# Nanobody variants against a Rhodobacterales monooxygenase

The starting design is a 124-residue nanobody modelled against an antibiotic biosynthesis monooxygenase from Rhodobacterales.

Target sequence: MSVIETVRYRLKDGATQKDALAAWEESQSFARAQNGFLGRKLAVTAEGDFLDHVEWASIEDAKSAAANFDPSKFPELLGLMKVLDESSMTMTHYEVLGEATA

Starting nanobody: EVQLVESGGGLVQPGGSLTLSCAASGFTFNPPLMAWYRQAPGKKRELVAGILGTVYTKYMDSVKGRFTISRDNAKNSVYLQMNSLRAEDTAVYYCATAVYGYFLFSKEEIYDLWGQGTLVTVSS

Backbone model:
Amino acid sequence: MSVIETVRYRLKDGATQKDALAAWEESQSFARAQNGFLGRKLAVTAEGDFLDHVEWASIEDAKSAAANFDPSKFPELLGLMKVLDESSMTMTHYEVLGEATA
Amino acid sequence: EVQLVESGGGLVQPGGSLTLSCAASGFTFNPPLMAWYRQAPGKKRELVAGILGTVYTKYMDSVKGRFTISRDNAKNSVYLQMNSLRAEDTAVYYCATAVYGYFLFSKEEIYDLWGQGTLVTVSS
């Protein structure tokens, strides 16, 4: 079963939406290299609440990607850590039950 | 089966030092996020220090400059060097890991494996 991973957060004081997008873009080489990566979108509300939406082929693939999240090995992840307020972050996984397209 | 076993706790005088160790066994991976938490009597369990990979660390304000977290991935171990100990550092210290780590050091609920704890008592 494919999985939707949502990561919600706010930015650190002084960080901008442009900073967040740049850091997110920098992290894409990591995400694309992970087994089971299917797609990703970054979104934000008018109030500055961010949503990083990632689809994985399985929960095991999502877990493996999280287990590989190590800026010592993947310095492209450092940008995210500099702009995200980690105390505001939540992460949730959903089993996909159905899909409809236009 | 993955287990975390803490050791190194004990009774120490104010100003003293201790090194806590946390050994992980039943390995299949090195979780990138490992942390030390503590719980003093009558208080909520709180983050003391966390390490992501080998280079990114986070400390609670009251222990900065006194405590150092480190890890040895070859031994599947994480360490907490505690210097200049104070009476308020008295607590049960817990090692924790998160498979779903990301960098959520302070979100206690993300840690899915906890040790049994080791008691540190700082008393004259």
């Amino acid at each position: 079963m494919s999985v939707i991973e949502t990561v919600r957060y706010r930015l650190k004081d002084g960080a901008t939406q442009k900073d967040a997008l740049a850091a997110w873009e920098e992290s894409q080489s990591f995400a694309r290299a992970q087994n089971g990566f299917l797609g990703r979108k970054l979104a934000v509300t008018a109030e500055g609440d961010f949503l990083d939406h990632v689809e994985w082929a399985s929960i095991e693939d999502a877990k493996s990607a999280a287990a590989n999240f190590d800026p010592s090995k993947f310095p492209e992840l450092l940008g995210l850590m500099k702009v995200l307020d980690e105390s505001s972050m939540t992460m949730t996984h959903y089993e996909v039950l159905g899909e409809a397209t236009a | 089966e993955v287990q975390l076993v803490e050791s190194g706790g004990g009774l120490v005088q104010p100003g003293g030092s201790l090194t806590l160790s946390c050994a992980a066994s039943g390995f299949t991976f090195n979780p990138p996020l490992m942390a030390w938490y503590r719980q003093a009597p009558g208080k909520k369990r709180e983050l003391v220090a966390g390490i992501l990979g080998t280079v990114y660390t986070k400390y609670m304000d009251s222990v900065k400059g006194r405590f150092t977290i480190s890890r040895d991935n070859a031994k599947n171990s994480v360490y907490l060097q505690m210097n200049s100990l104070r009476a308020e550092d008295t607590a049960v210290y817990y090692c924790a890991t998160a498979v779903y780590g990301y960098f959520l050091f302070s979100k206690e609920e993300i840690y899915d494996l906890w040790g049994q704890g080791t008691l540190v008592t700082v008393s004259s």

Numbering is sequential along each chain, without an antibody scheme. The nanobody's CDR3 covers a largely hydrophobic surface, with Y100 against target K63, A66, M91 and H93, and Y102, F103 and L104 around target F69 and M89. P32 in CDR1 and L52 in CDR2 also meet target F69, while binder K58 forms a salt bridge with target E86. Every structure and binding outcome here comes from computation, not measurement.

Each variant is compared with its parent, the best design so far. Mutations are always in the binder.

## N30S and V99Y

Predicted affinity increases with N30S and V99Y, making this variant the parent. V99 only grazes the target, whereas Y99 forms a backbone-to-backbone hydrogen bond with target A67. S30 gives up a faint contact with that alanine, and binder L104 gains target M91. The new bond may help, but neither mutation is tested alone.

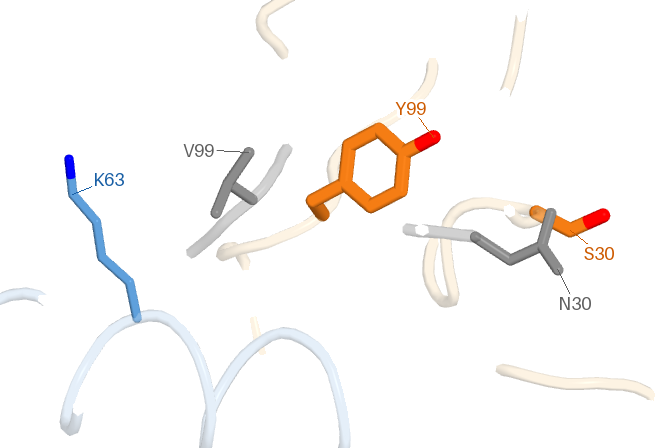
V99Y and N30S with target K63, showing old side chains in gray, new ones in orange and the target in blue. In every panel, a dashed line is a polar contact in that particular model; the text follows the consensus of the predictions, so the two can differ.

## Y56L and Y100A

The Y56L, Y100A variant is predicted to bind far more weakly and cannot be placed reliably. In the parent, Y56 rests on target M81 and hydrogen-bonds to its backbone, while Y100 covers target K63, A66 and A67. Leucine lacks the hydroxyl and alanine leaves little bulk, so either loss could matter.

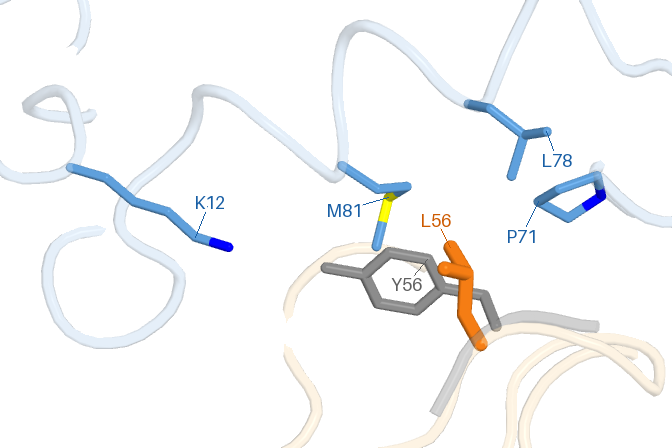
Y56L with target K12, P71, L78 and M81.

## Y102M and K107V

Y102M with K107V sharply reduces predicted binding, leaving the pose uncertain. The parent's Y102 hydrogen-bonds to target E5 and lies against target A66, F69 and M91. Binder K107 bonds to the backbone of target S87 and M89. Neither new side chain can donate a hydrogen bond, which may explain the drop.

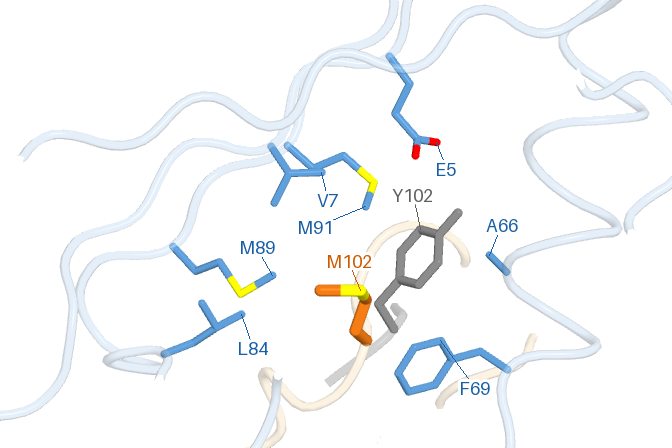
Y102M with target E5, A66, F69 and M91 among its neighbours.

## T54H

With T54H alone, predicted affinity is much lower and no dependable pose emerges. T54 has a backbone hydrogen bond to target S72. A bulky ring may not fit where CDR2 comes this close to the target loop.

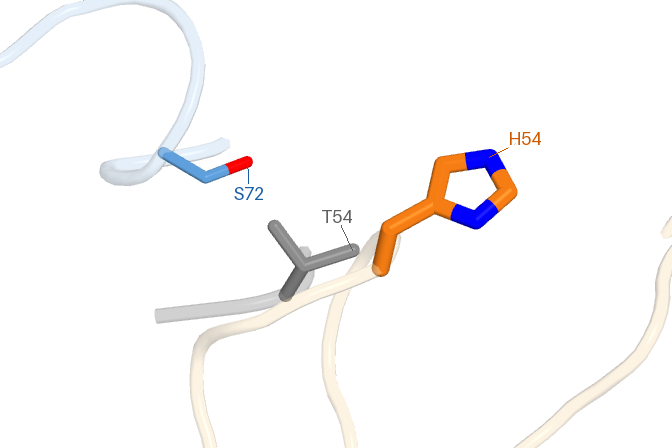
T54H beside target S72.

## Y100A and K107R

The modelled interface deteriorates badly with Y100A and K107R, and the binder's placement is unresolved. Alanine again removes the ring lying along target K63, A66 and A67. Arginine keeps the charge but may not reproduce lysine's bonds to the backbone of target S87 and M89. Suspicion falls on Y100A, though it is not isolated.

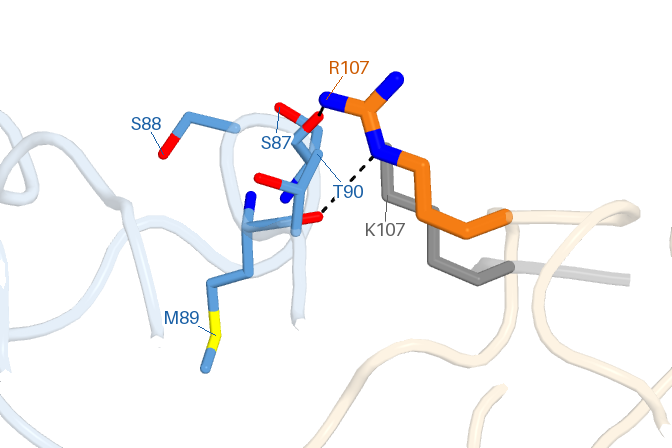
K107R with target S87, S88, M89 and T90.

## S106N

S106N leaves predicted binding essentially unchanged, and the parent stays. S106 hydrogen-bonds to target E86, including through the backbone, while N106 makes no lasting contact. These bonds appear dispensable here, perhaps because water can replace them.

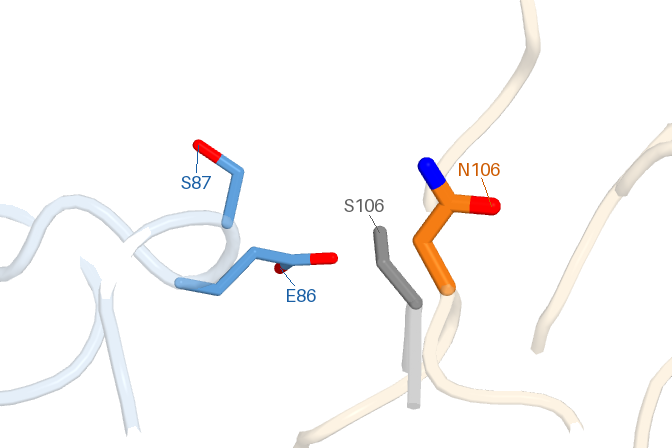
S106N with target E86 and S87.

## S30D and Y100F

The S30D, Y100F variant is predicted to bind more tightly and becomes the parent. F100 keeps target K63 and A66, leaves A67, and adds I59, A62, M91 and H93. Without its hydroxyl, the ring may settle more easily between the target's helix and strand. D30 only brushes target A67, but its contribution cannot be separated. Elsewhere, binder Y56 gains target P71 and L78, and binder Y99 loses its backbone bond.

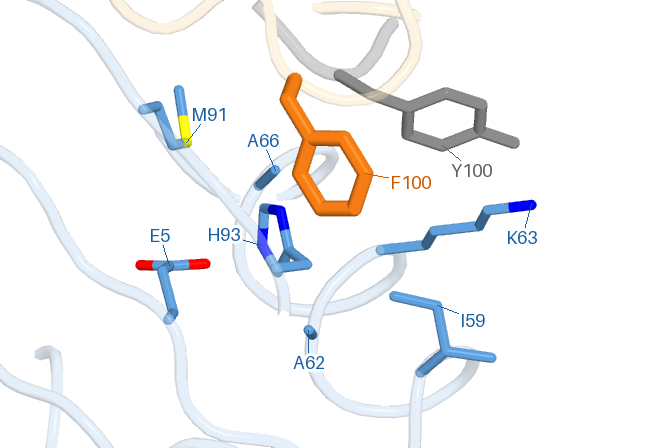
Y100F with target residues including I59, A62, M91 and H93.

## Y99V and F100G

Predicted affinity decreases steeply with Y99V and F100G. Position 99 shifts from target K63 to A67, and G100 manages only glancing contact with target A66 and A67. Emptying the site that F100 fills is the likelier cause.

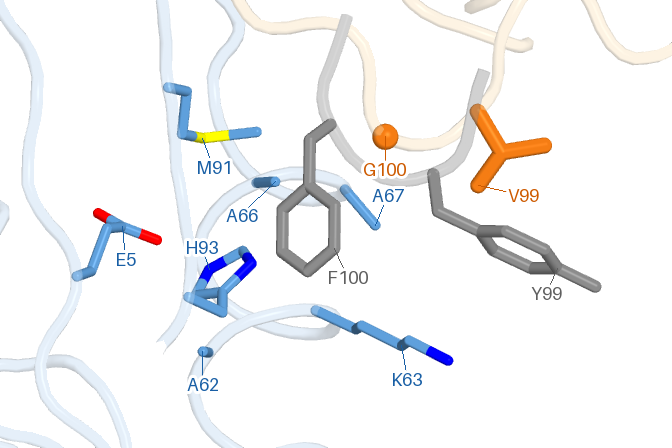
F100G and Y99V with target residues including K63, A66, A67 and M91.

## L104I

After L104I, predicted binding is greatly reduced. L104 touches target E86 and M89, whereas I104 keeps only M89. Binder Y102 also loses its hydrogen bond to target E5, and contacts around target F69 rearrange. Branching nearer the backbone may disturb CDR3 in this parent.

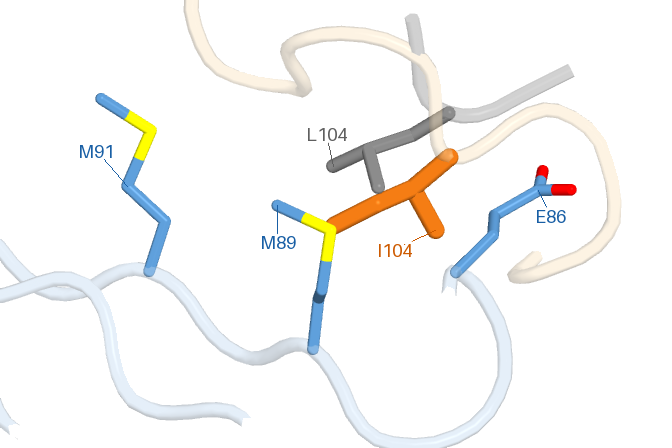
L104I with target E86, M89 and M91.

## G53L and F103M

G53L and F103M give a far lower predicted affinity, with no trustworthy pose. The parent's F103 nestles among target F69, M81, L84 and M89, a hydrophobic cluster that flexible methionine may fill less well. Binder G53 skims target D70 and S72, where leucine could be crowded. Either mutation could be responsible.

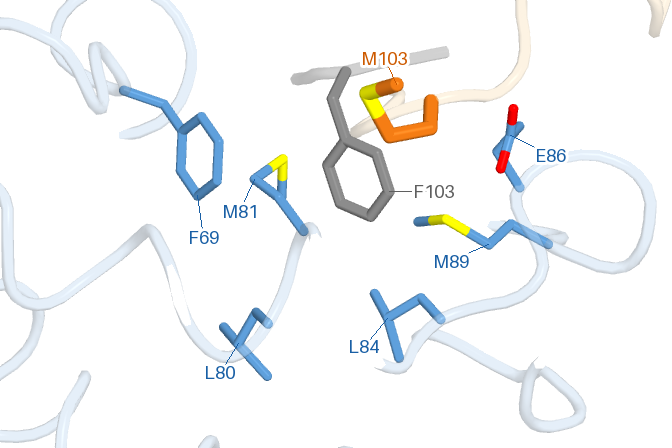
F103M with target residues including F69, M81, L84 and M89.

## K58R and S106D

With K58R and S106D, the modelled interface deteriorates markedly. R58 preserves the salt bridge to target E86, but D106 loses serine's backbone bond to that residue. Binder L52 and Y56 also lose target M81 and P71, respectively. Since asparagine at 106 is tolerated in an earlier parent, repulsion between aspartate and target E86 is plausible, though arginine's bulk may contribute.

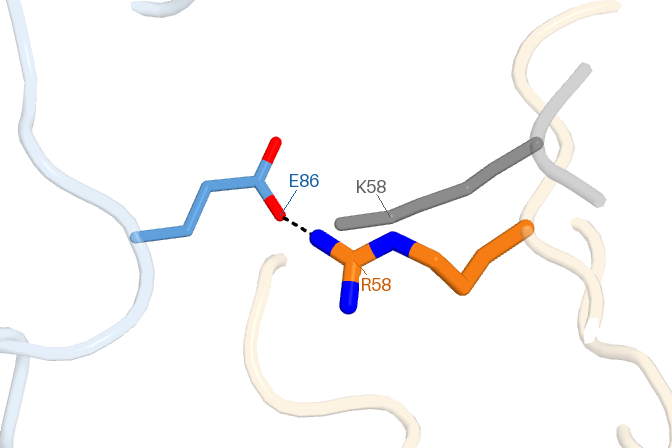
K58R beside target E86.

## Y99V

Predicted affinity is higher with Y99V alone, and this variant is the new parent. Valine keeps the contact with target K63, while binder F29 gains target K63 and S64. The smaller residue may let CDR1 approach the helix. The earlier Y99V, F100G variant differs from this one only at position 100, which ties its loss to the glycine.

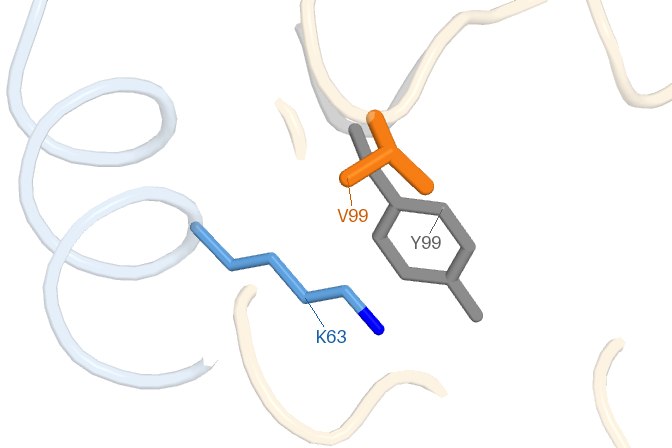
Y99V beside target K63.

## F100G and L104I

Combining F100G with L104I greatly decreases predicted affinity. The broad contacts of F100 shrink to a light touch on target A66 and M91, and I104 loses target E86. Binder F29 also loses target K63 and S64. The result again fits a need for the ring at 100.

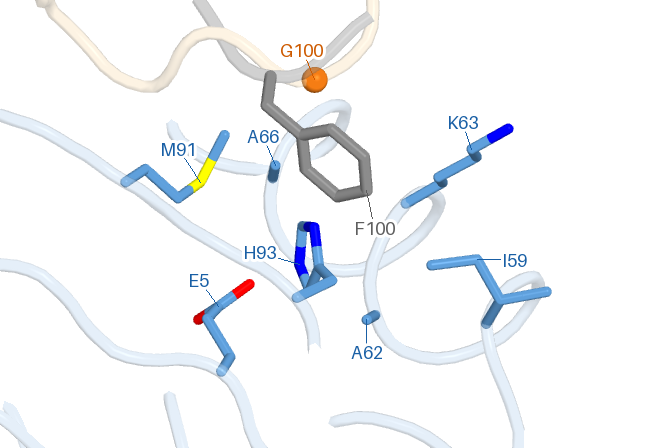
F100G with target residues including I59, A66, M91 and H93.

## D30L and Y102E

The variant carrying D30L and Y102E is predicted to bind much more weakly, and its pose is unreliable. D30 has only marginal contact with target A67, whereas Y102 bonds to target E5 and meets target A66, F69 and M91. Glutamate would bring a negative charge to that nonpolar patch, near target E5, making it the more probable cause.

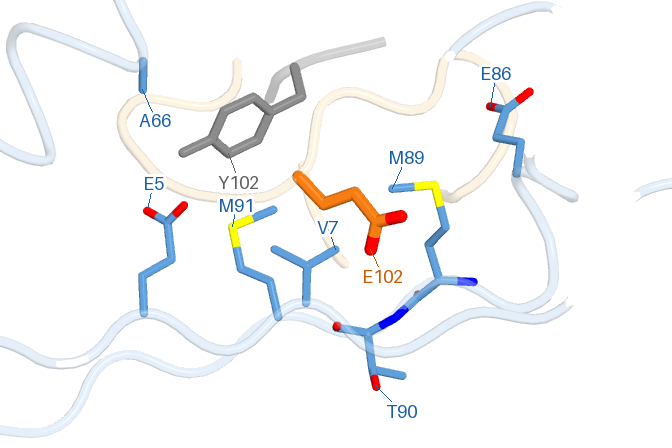
Y102E, with the variant laid onto the parent's pose, near target E5, V7, A66 and M91.

## T54D

T54D strongly reduces predicted binding. T54 lightly touches target D70 and S72, and D54 retains only the D70 contact. So small a change hardly explains the result, although the two aspartates may repel each other.

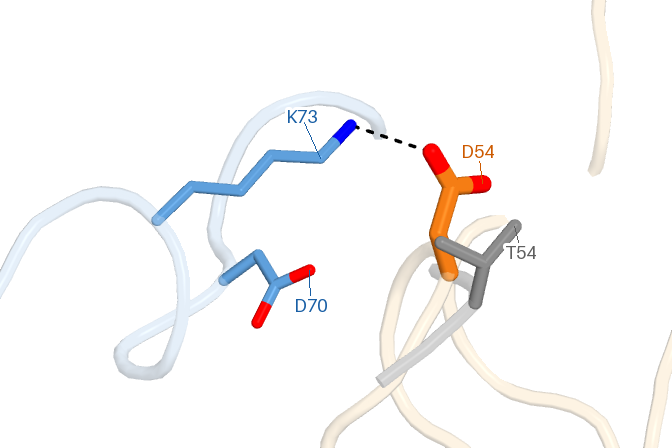
T54D, with the parent laid onto the variant's pose, near target D70 and K73.

## K58G and V99L

Predicted affinity is far lower with K58G and V99L, and the complex has no well-defined arrangement. Glycine removes the side chain that pairs with target E86, while leucine adds bulk where V99 meets target K63. Their effects cannot be separated.

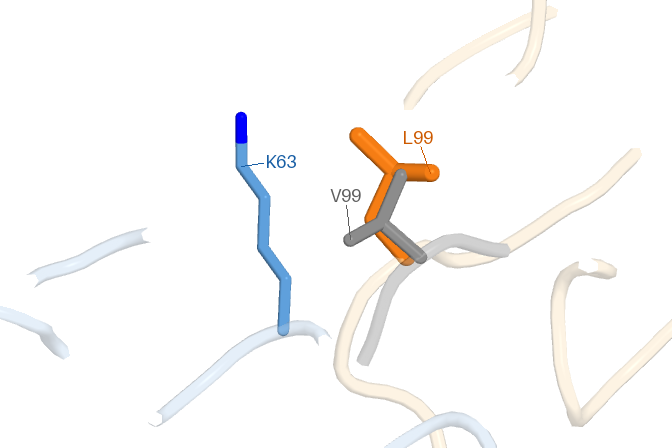
V99L beside target K63.

## L104I with valine at 99

On this parent, L104I leaves predicted binding about the same and is not carried forward. Isoleucine keeps target M89 and trades target E86 for M91. Binder K107 still touches target S87 but loses its hydrogen bond there. Unlike in the Y99 background, binder Y102 keeps its bond to target E5, which may account for the different outcome.

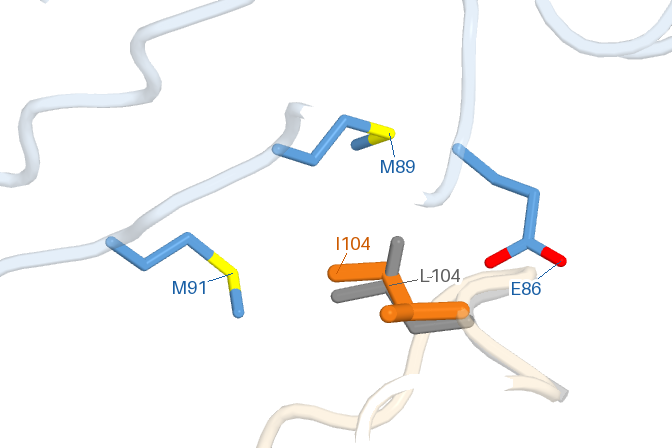
L104I among target E86, M89 and M91.

## The resulting design

The best design overall is the variant made by Y99V alone: EVQLVESGGGLVQPGGSLTLSCAASGFTFDPPLMAWYRQAPGKKRELVAGILGTVYTKYMDSVKGRFTISRDNAKNSVYLQMNSLRAEDTAVYYCATAVFGYFLFSKEEIYDLWGQGTLVTVSS

With position 99 back to valine, it differs from the start only by N30D and Y100F. Its predicted affinity is far higher than the start's, and its interface is modelled with confidence.

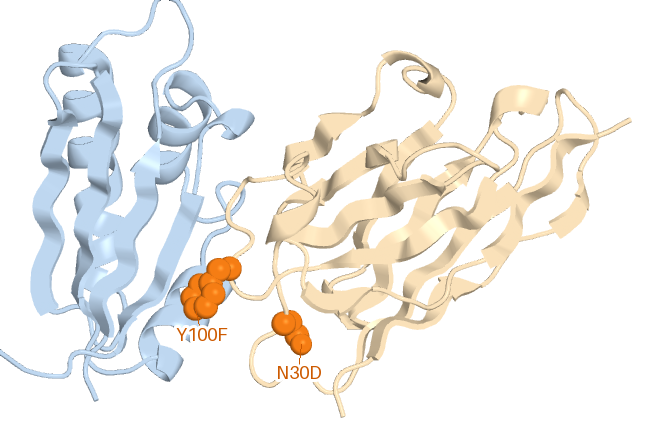
The final complex, with the target pale blue, the binder pale orange and the N30D and Y100F side chains as orange spheres.

## What this target wants from a binder

The predictions favor an aromatic CDR3. Binder position 100 suits phenylalanine, reaching from target I59 and A66 to M91 and H93. Tyrosine at 102 combines nonpolar contact with a hydrogen bond to target E5, and phenylalanine at 103 fills the cluster around target F69, M81 and M89. The evidence for 102 and 103 comes from contacts and paired mutations.

Around this core, the favored binder has compact valine at 99, leucine at 104, lysine at 58 opposite target E86, and lysine at 107 bonding to the target backbone. Its aspartate at 30 makes little contact, and its separate value is unknown.

The predictions argue against small residues at binder position 100 and histidine or aspartate at 54. Less directly, they discourage acidic side chains facing target E5 or E86. Isoleucine at 104 is tolerated in one parent and costly in another, so even conservative mutations need checking in each background.